# Substitutions in a nanobody designed against ribonuclease VapC

The starting design was a nanobody (VHH) set against a patch of helices and loops on the ribonuclease VapC. Structures and outcomes alike were computed, and none came from an assay. Numbering runs sequentially along each chain, not by an antibody scheme.

Target: MSLPLALDTNVLVRLLTNDDPEQAERAAHLIDGSSACFVPITVTLELEWVLRGAYRLSPEVVIRAFEGLMAIPQVHLEHDDQVLNALEWHRHGLDFADSLHLARSEGCRALISFDRSLARCAAGLGLTPAVEEP

Starting design: EVQLVESGGGLVQPGGSLRLSCTTSTSLSNLIEIGWYRQAPGKQRELVASIIGERIKYYADSMKGRFTISRDNARNTVFLEMNNLTTEDTAVYYCNALKYDPDGEELEYWGQGTQVTVSS

Here is the predicted structure of the unmutated complex.
């Protein structure tokens, strides 16, 4: 059983946007021929930022893109259960990065933040840990 | 401007199958997302399935396992294969596409729809 291949953000961007068809085809061929591909959580975070910022995709399209990627049998996102939670919270209006930070804070007493809107939204959704100011 | 033309709808008995087609006026590679929505009488339009980029597929939970989306780049066509249909699948099915324009805004396009009726 071979070790998985790690996928960088630009590989996923090519695959999702097809903005460079030759590289998109190479990325797809690599994934099709691999037994396991791994997406580090830092790449997951960067990917949302790139898709939203550079490609101006709406939250709904970004969420579908992630869910589609996660549906590929050989593609495994680091802490995928926490990513799924973050995507669901993002669907309900929380910023994705904030949602992922909160999901990764599982087991902490609180997530400390100056962002009152984040605190209010997280409380309204009943999320744990609580989001608190210093 | 992108034009989308649906075909393949019709009347089918419960348990039956249909294949819907959506032909586009532009290369599929120019689209960020293309897929299918449906709207039953008195209900909101809902996503059925879509393809993002070349091959990232999304299915609404209720459609998984029964519906298959695919694309043929040479014919600029996207297909929805619908199997094991029930009367709850009766709706107008619309092709939908999103295109990224150079000014950085999403452009959304809809077809006119094709009727699918499932009745005994």
């Amino acid at each position: 059983m071979s070790l998985p291949l790690a996928l960088d953000t630009n590989v996923l961007v090519r695959l999702l946007t097809n903005d460079d068809p030759e590289q998109a085809e190479r990325a797809a061929h690599l994934i099709d021929g691999s037994s396991a591909c791994f997406v580090p959580i830092t790449v997951t975070l960067e990917l949302e930022w790139v898709l939203r910022g550079a490609y101006r995709l709406s939250p709904e399209v970004v969420i579908r893109a992630f869910e589609g990627l996660m549906a590929i049998p050989q593609v495994h996102l680091e802490h995928d259960d926490q990513v799924l939670n973050a995507l669901e919270w993002h669907r309900h209006g929380l910023d994705f990065a904030d949602s992922l930070h909160l999901a990764r804070s599982e087991g902490c007493r609180a997530l400390i933040s100056f962002d009152r809107s984040l605190a209010r939204c997280a409380a309204g959704l009943g999320l744990t840990p609580a989001v608190e100011e210093p | 401007e992108v034009q989308l033309v649906e075909s393949g709808g019709g009347l089918v008995q419960p348990g039956g199958s249909l294949r819907l087609s959506c032909t586009t006026s532009t290369s599929l590679s120019n689209l960020i997302e293309i897929g299918w929505y449906r709207q039953a009488p008195g209900k909101q339009r809902e996503l059925v399935a879509s393809i993002i980029g070349e091959r990232i597929k999304y299915y609404a939970d209720s459609m998984k396992g029964r519906f298959t989306i695919s694309r043929d780049n040479a014919r600029n066509t996207v297909f929805l294969e619908m199997n094991n249909l029930t009367t709850e699948d009766t709706a107008v099915y619309y092709c939908n596409a999103l295109k990224y324009d150079p000014d950085g805004e999403e452009l959304e396009y809809w077809g006119q729809g094709t009727q699918v009726t499932v009745s005994s």

CDR2 supplied most of the interface. Binder I52, I56 and Y58 lay against the target's helices, G53 made a backbone hydrogen bond with target L16, and binder R55 formed a salt bridge with target D32. Binder E33 in CDR1 paired with target R64, which also met framework L47, while CDR3 reached the target's A54 to S58 stretch. Each trial was built on and compared with the reference, the best design up to that point.

## The CDR loops and target R64

Trial 1 combined L98->Y and Y100->H in CDR3. Binder L98 had grazed target V61, while Y100 had rested on target Y55 and hydrogen-bonded to the target A54 backbone. The pair appeared detrimental to predicted binding. Y98 packed against target V61, and H100 stayed on target Y55, bonding to its backbone instead. Neither substitution could be blamed separately.

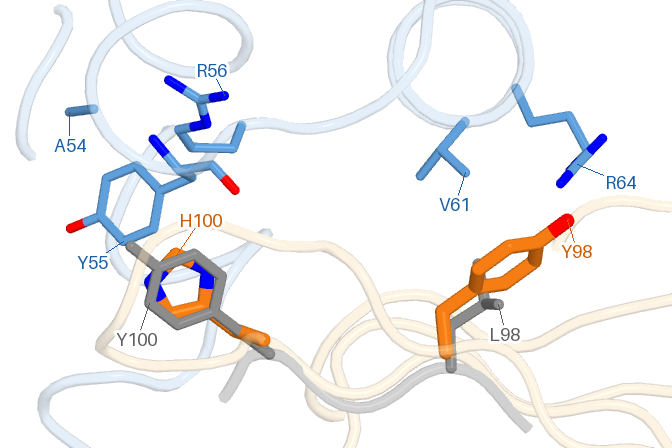
Y100->H and L98->Y near target A54, Y55 and V61, with old side chains gray, new ones orange and target residues blue. Only one of the repeated predictions is pictured each time, with dashes for its possible hydrogen bonds; the discussion ignores those that don't recur across predictions.

Trial 2 evaluated G53->S, at the CDR2 glycine whose backbone bonded to target L16. This binder was predicted to bind more weakly than the reference. The serine touched target L16 and T17, and a bond to the target N18 backbone replaced the original one. Binder Y100 also lost its bond to target A54. A side chain here probably obstructed the close approach of the two backbones.

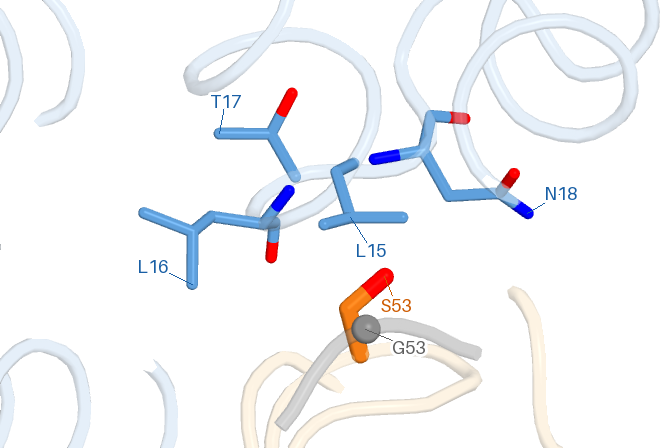
G53->S beside target L15, L16, T17 and N18.

Trial 3 examined S29->Q in CDR1, where serine had brushed target N18. The computed result was approximate parity with the reference. Glutamine reached target P21 and the binder G104 backbone bonded to target R56, but binder E54 came near the like-charged target E25. These changes may have offset one another.

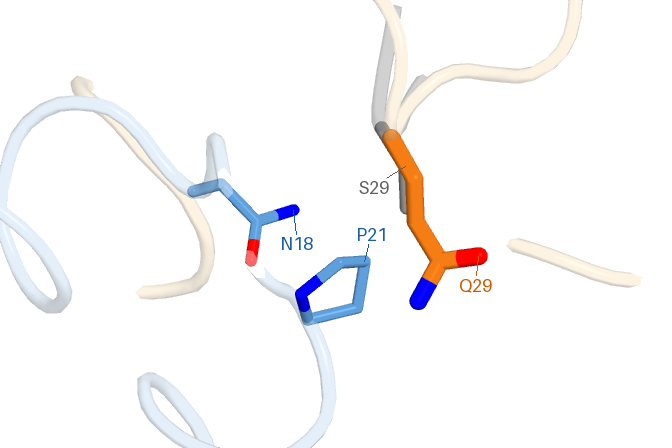
S29->Q with target N18 and P21.

Trial 4 made S50->D, G53->A and K57->F in CDR2. Binder S50 and K57 had only skimmed target R64 and G68, respectively, and G53 had bonded to target L16. On this prediction, the set would make binding far weaker. The nanobody could not be placed reliably, so no new contacts could be read. Losing the glycine may have contributed.

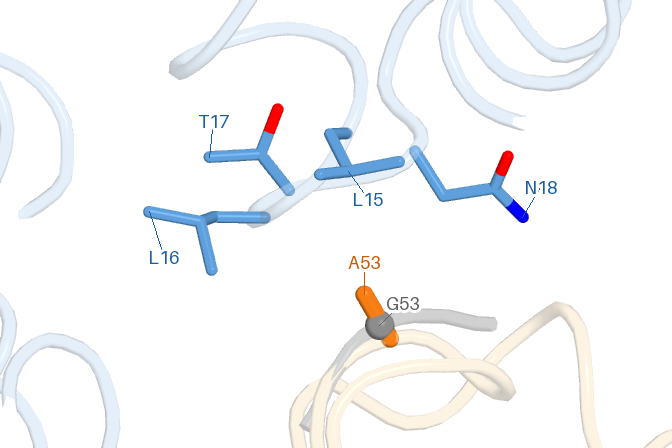
G53->A with the target stretch from L15 to N18.

Trial 5 paired S29->A, near target N18, with Y100->F, at the ring that contacted target A54 and Y55. Carrying both, the binder was expected to attach about as firmly as the reference. F100 lay against target Y55 and R56 without the bond to A54, A29 still brushed target N18, and binder E54 let go of N18. The tyrosine hydroxyl seemed dispensable.

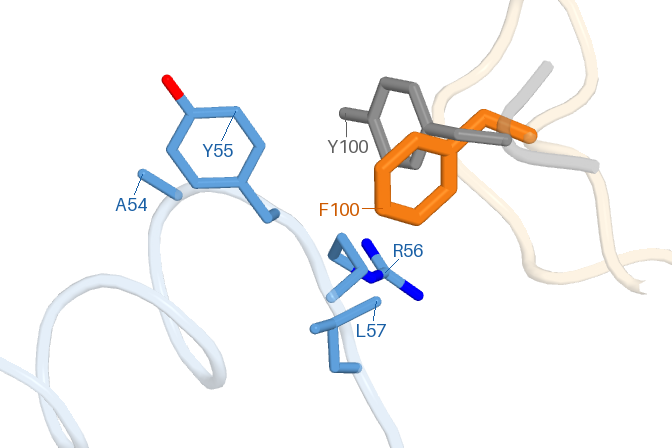
Y100->F among target A54, Y55, R56 and L57.

Trial 6 introduced E33->Y, at the CDR1 glutamate salt-bridged to target R64. The substitution appeared severely detrimental to modelled binding, and no dependable complex emerged. A bulky, neutral tyrosine cannot balance arginine's charge, which suggested that the salt bridge anchored the interface.

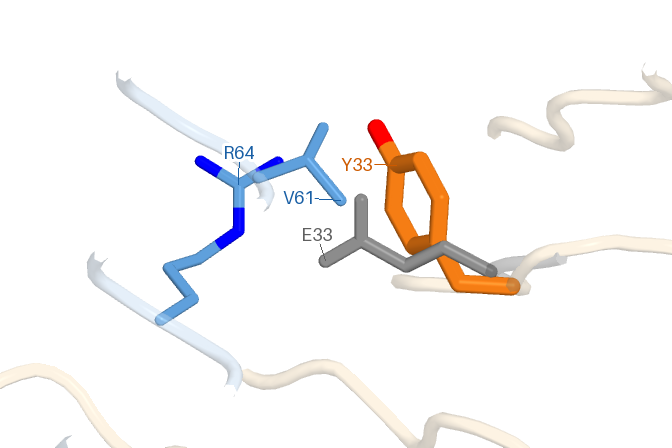
E33->Y laid onto the earlier design's pose, with target V61 and R64.

Trial 7 evaluated I32->G, S50->T and R55->Q. Binder I32 had leaned on target L57, S50 had skimmed target R64, and R55 had touched target L15 and A28 while pairing with target D32. This binder was predicted to bind far more weakly than the reference. G32 left target L57, T50 remained marginal, and Q55 held only target A28, bonding to its backbone. Binder I52 and E54 also lost target R64 and N18, respectively. The accumulated loss of packing was a plausible cause.

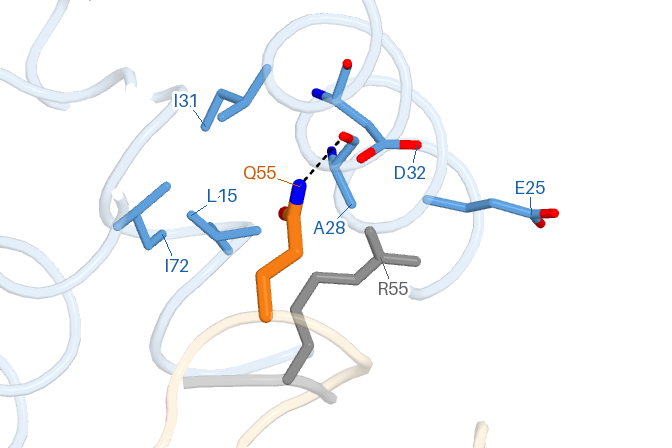
R55->Q with target L15, A28 and D32.

Trial 8 examined Y100->M, replacing the tyrosine that engaged target A54 and Y55. Predicted binding came out roughly level with the reference. Methionine settled against target R56, and binder R55 lost touch with target L15. Position 100 apparently did not need an aromatic ring.

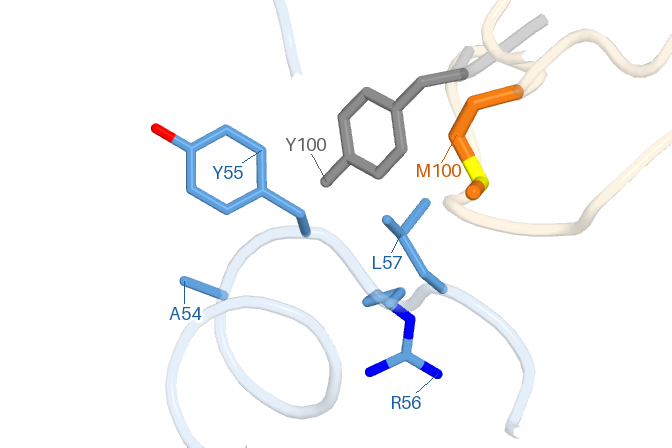
Y100->M beside target A54, Y55, R56 and L57.

Trial 9 joined S29->A, at the light contact with target N18, to E33->K, at the salt bridge with target R64. By this prediction, the pair would weaken binding greatly. No trustworthy placement was found. Since A29 had been tolerated in trial 5, the likelier cause was a positive lysine facing the positive arginine.

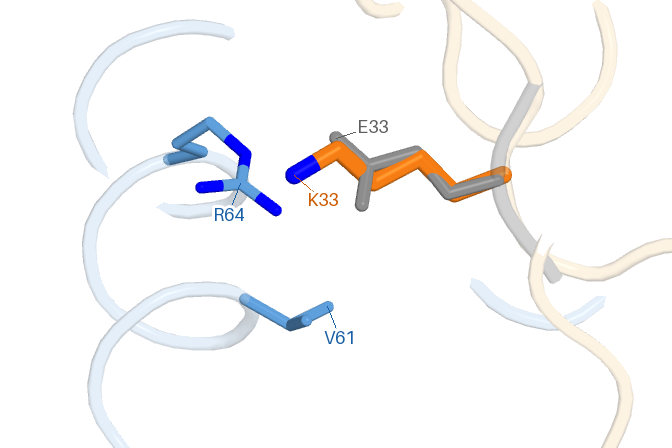
E33->K superposed on the earlier design's pose, near target V61 and R64.

## CDR3 and the face against the target helices

Trial 10 made K57->H and Y100->P. Binder K57 had skimmed target G68, and Y100 had contacted target A54 and Y55. Carrying these substitutions, the binder was predicted to attach more firmly, and it became the reference. H57 remained peripheral and P100 had no persistent target contact, while binder E54 traded target N18 for a backbone bond with target L15. Contacts at the substituted sites did not explain the gain, though proline may have restrained CDR3 in a useful shape.

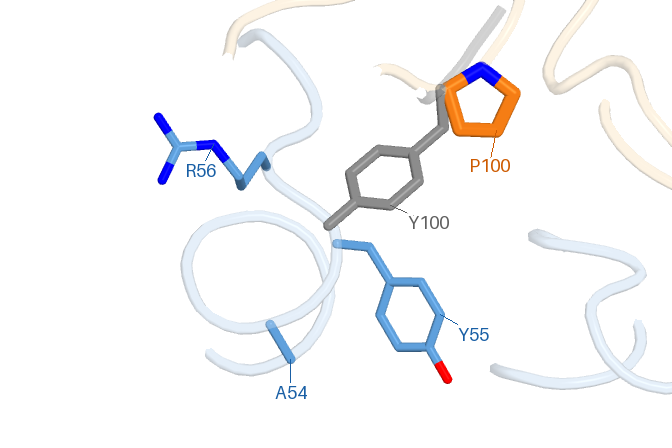
Y100->P with target A54, Y55 and R56.

Trial 11 combined Y58->A and P102->D. Binder Y58 had lain across target R64 and E67, and P102 had grazed target R56. The pair appeared strongly detrimental to computed binding. A58 still touched target R64 but no longer reached E67, and D102 found no lasting partner. Either losing the ring's broad surface or loosening CDR3 could have mattered.

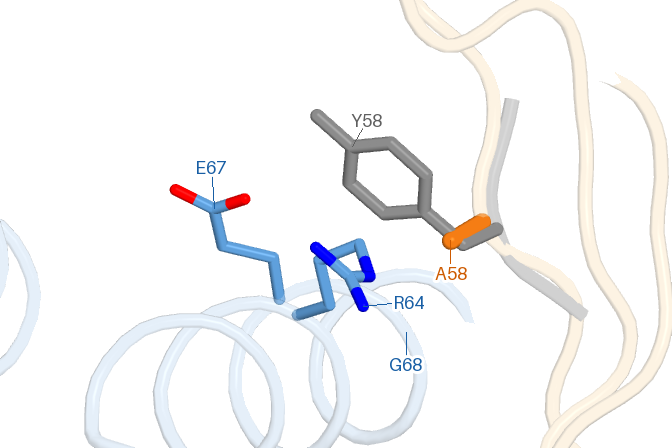
Y58->A opposite target R64, E67 and G68.

Trial 12 evaluated S50->D alone, where serine had made slight contact with target R64. This binder was predicted to bind far more weakly than the reference, and its position on the target was uncertain. An acid near arginine can be favorable, but this one may have been poorly solvated or repelled by binder E33. It might also have sufficed for the loss in trial 4.

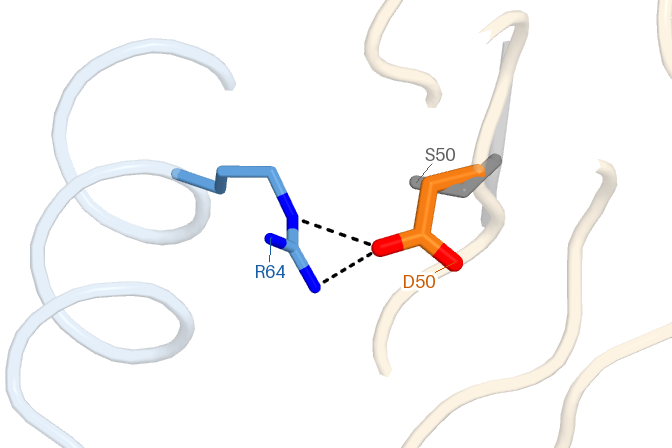
S50->D next to target R64.

Trial 13 examined I52->Y, R55->N and E106->Q. Binder I52 had sat against target R64 and A65, and R55 against target L15, A28 and D32. Binder E106 had touched target L57 and hydrogen-bonded to target S58. The result was a large predicted loss relative to the reference, with no reliable complex to inspect. Crowding by tyrosine and the removal of two charges were possible reasons, but could not be separated.

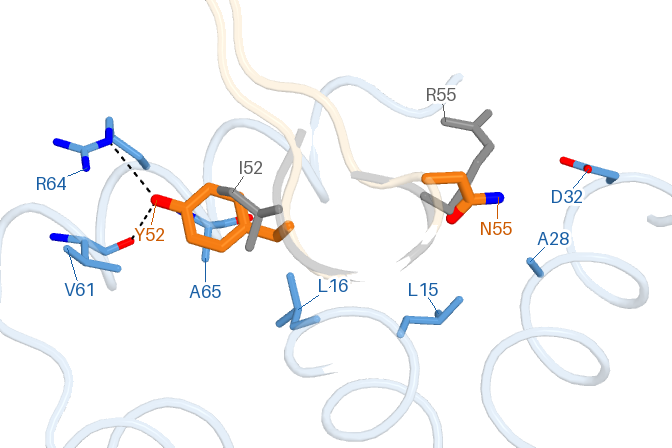
I52->Y and R55->N with target L15, A28, D32, R64 and A65.

## CDR1, CDR2 and the target surface around L15 and L16

Trial 14 made S29->H and I32->T in CDR1. Binder S29 had brushed target N18 and P21, and I32 had leaned on target L57. On this prediction, the pair would make binding weaker. H29 gained a hydrogen bond to target N18 and T32 still met target L57, but binder E106 lost its bond to the target S58 backbone. The smaller threonine may have supported that target loop less well.

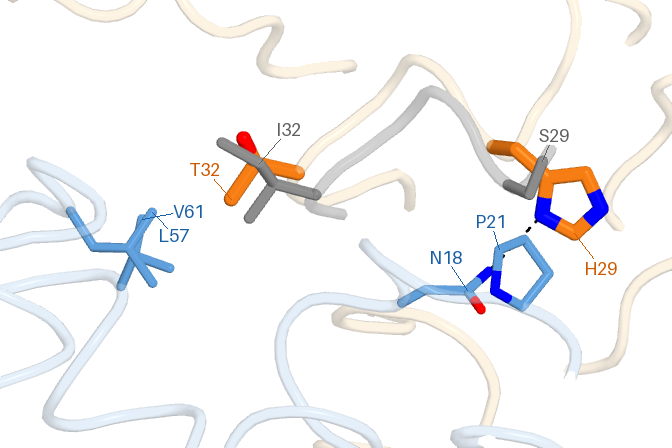
S29->H and I32->T with target N18, P21, L57 and V61.

Trial 15 paired I56->R with D101->T. Binder I56 had nestled among target L15, L16, G68 and L69, whereas D101 had only grazed target R56. With both substitutions, the binder was expected to attach far less firmly, and no credible arrangement was obtained. Forcing a long, charged side chain into a leucine-lined site seemed the likelier cause, although it was not tested alone.

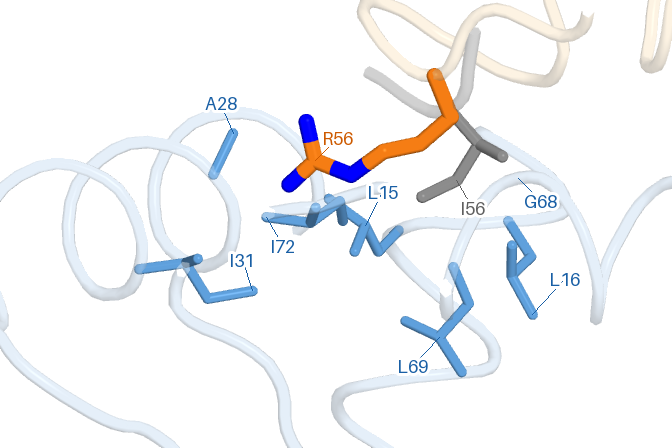
I56->R among target L15, L16, G68 and L69.

Trial 16 introduced R55->H, at the arginine that touched target L15 and A28 and formed a salt bridge with target D32. The substitution appeared beneficial to predicted binding and was carried into the reference. Histidine gave up the salt bridge and fitted against target L15, A24, E25 and A28. Binder E54 regained its bond to target N18 and lost the one to L15. A compact ring probably suited this alanine-bearing helix face better than a flexible, charged chain.

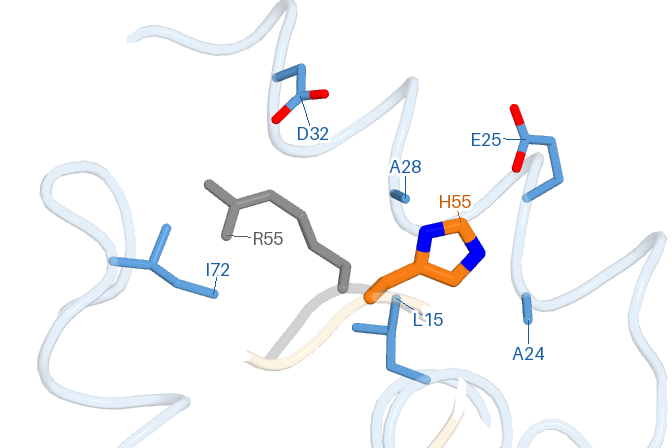
R55->H with target L15, A24, E25, A28 and D32.

Trial 17 evaluated G53->N, Y58->W and E106->D. Binder G53 had bonded to target L16, Y58 had covered target R64 and bonded to E67, and binder E106 had held target L57 and S58. This binder was predicted to bind far more weakly than the reference. W58 preserved the tyrosine's contacts, but N53 bonded to the target L15 backbone instead, and the shorter D106 lost the bonds to target S58. Binder H55 shifted from target L15 toward D32, while binder I52 and E54 lost target R64 and N18. The changes pointed tentatively to positions 53 and 106.

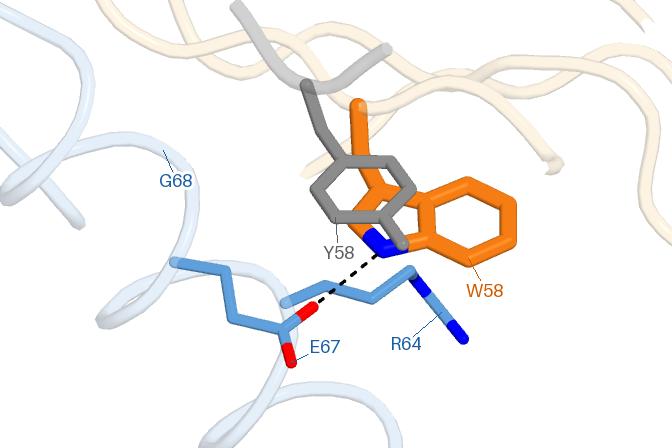
Y58->W beside target R64, E67 and G68.

Trial 18 examined I32->Q, E54->Q and H57->K. Binder I32 had rested on target L57, E54 had bonded to target N18, and H57 had skimmed target G68. The result was a predicted gain, and the variant became the reference. Q32 kept target L57 and added a hydrogen bond to the target L16 backbone. Q54 lay against target N18, the restored K57 stayed peripheral, and binder E105 and E106 gave up some contact with target S58. Q32 may have helped by linking two target segments, but no substitution was isolated.

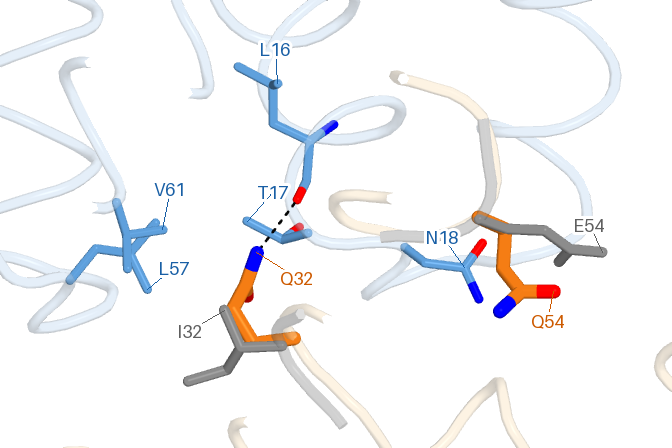
I32->Q and E54->Q with target L16, N18 and L57.

## The whole interface

The design from trial 18 was the best overall, with a confidently modelled interface and far better predicted binding than the start. It carried I32->Q, E54->Q, R55->H and Y100->P.

Final design: EVQLVESGGGLVQPGGSLRLSCTTSTSLSNLQEIGWYRQAPGKQRELVASIIGQHIKYYADSMKGRFTISRDNARNTVFLEMNNLTTEDTAVYYCNALKPDPDGEELEYWGQGTQVTVSS

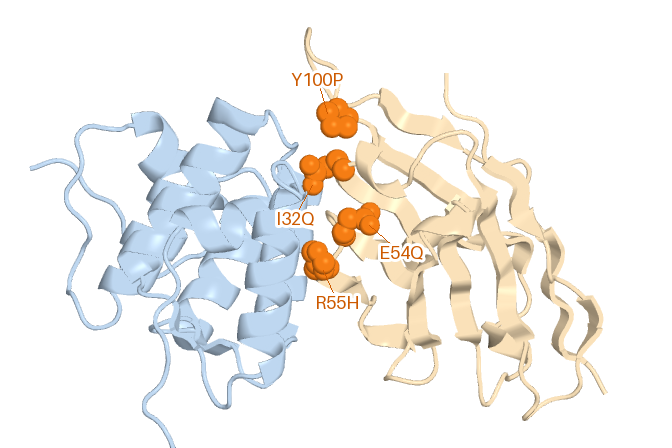
The final complex, with the target pale blue, the binder pale orange and side chains that differ from the start as orange spheres.

Around target R64, the predictions favored glutamate at binder position 33, supported by hydrophobic L47 and I52 and an aromatic residue at 58. Around target L15 and L16, they favored glycine at binder 53 for backbone pairing, isoleucine at 56 in the hydrophobic site, and histidine over arginine at 55. At the target's L57 and S58 loop, the best design used a glutamine at binder 32 that could both pack and hydrogen-bond, and a glutamate at 106 long enough to reach the backbone. Binder positions 29 and 100 accepted several side chains, and 100 needed no direct contact.

The predictions argued against removing the charge at binder 33, adding an acid at 50 or placing a side chain at 53. With less certainty, because these came in combinations, they also disfavored a charge at 56, extra bulk at 52, and shorter side chains at 32, 58 or 106.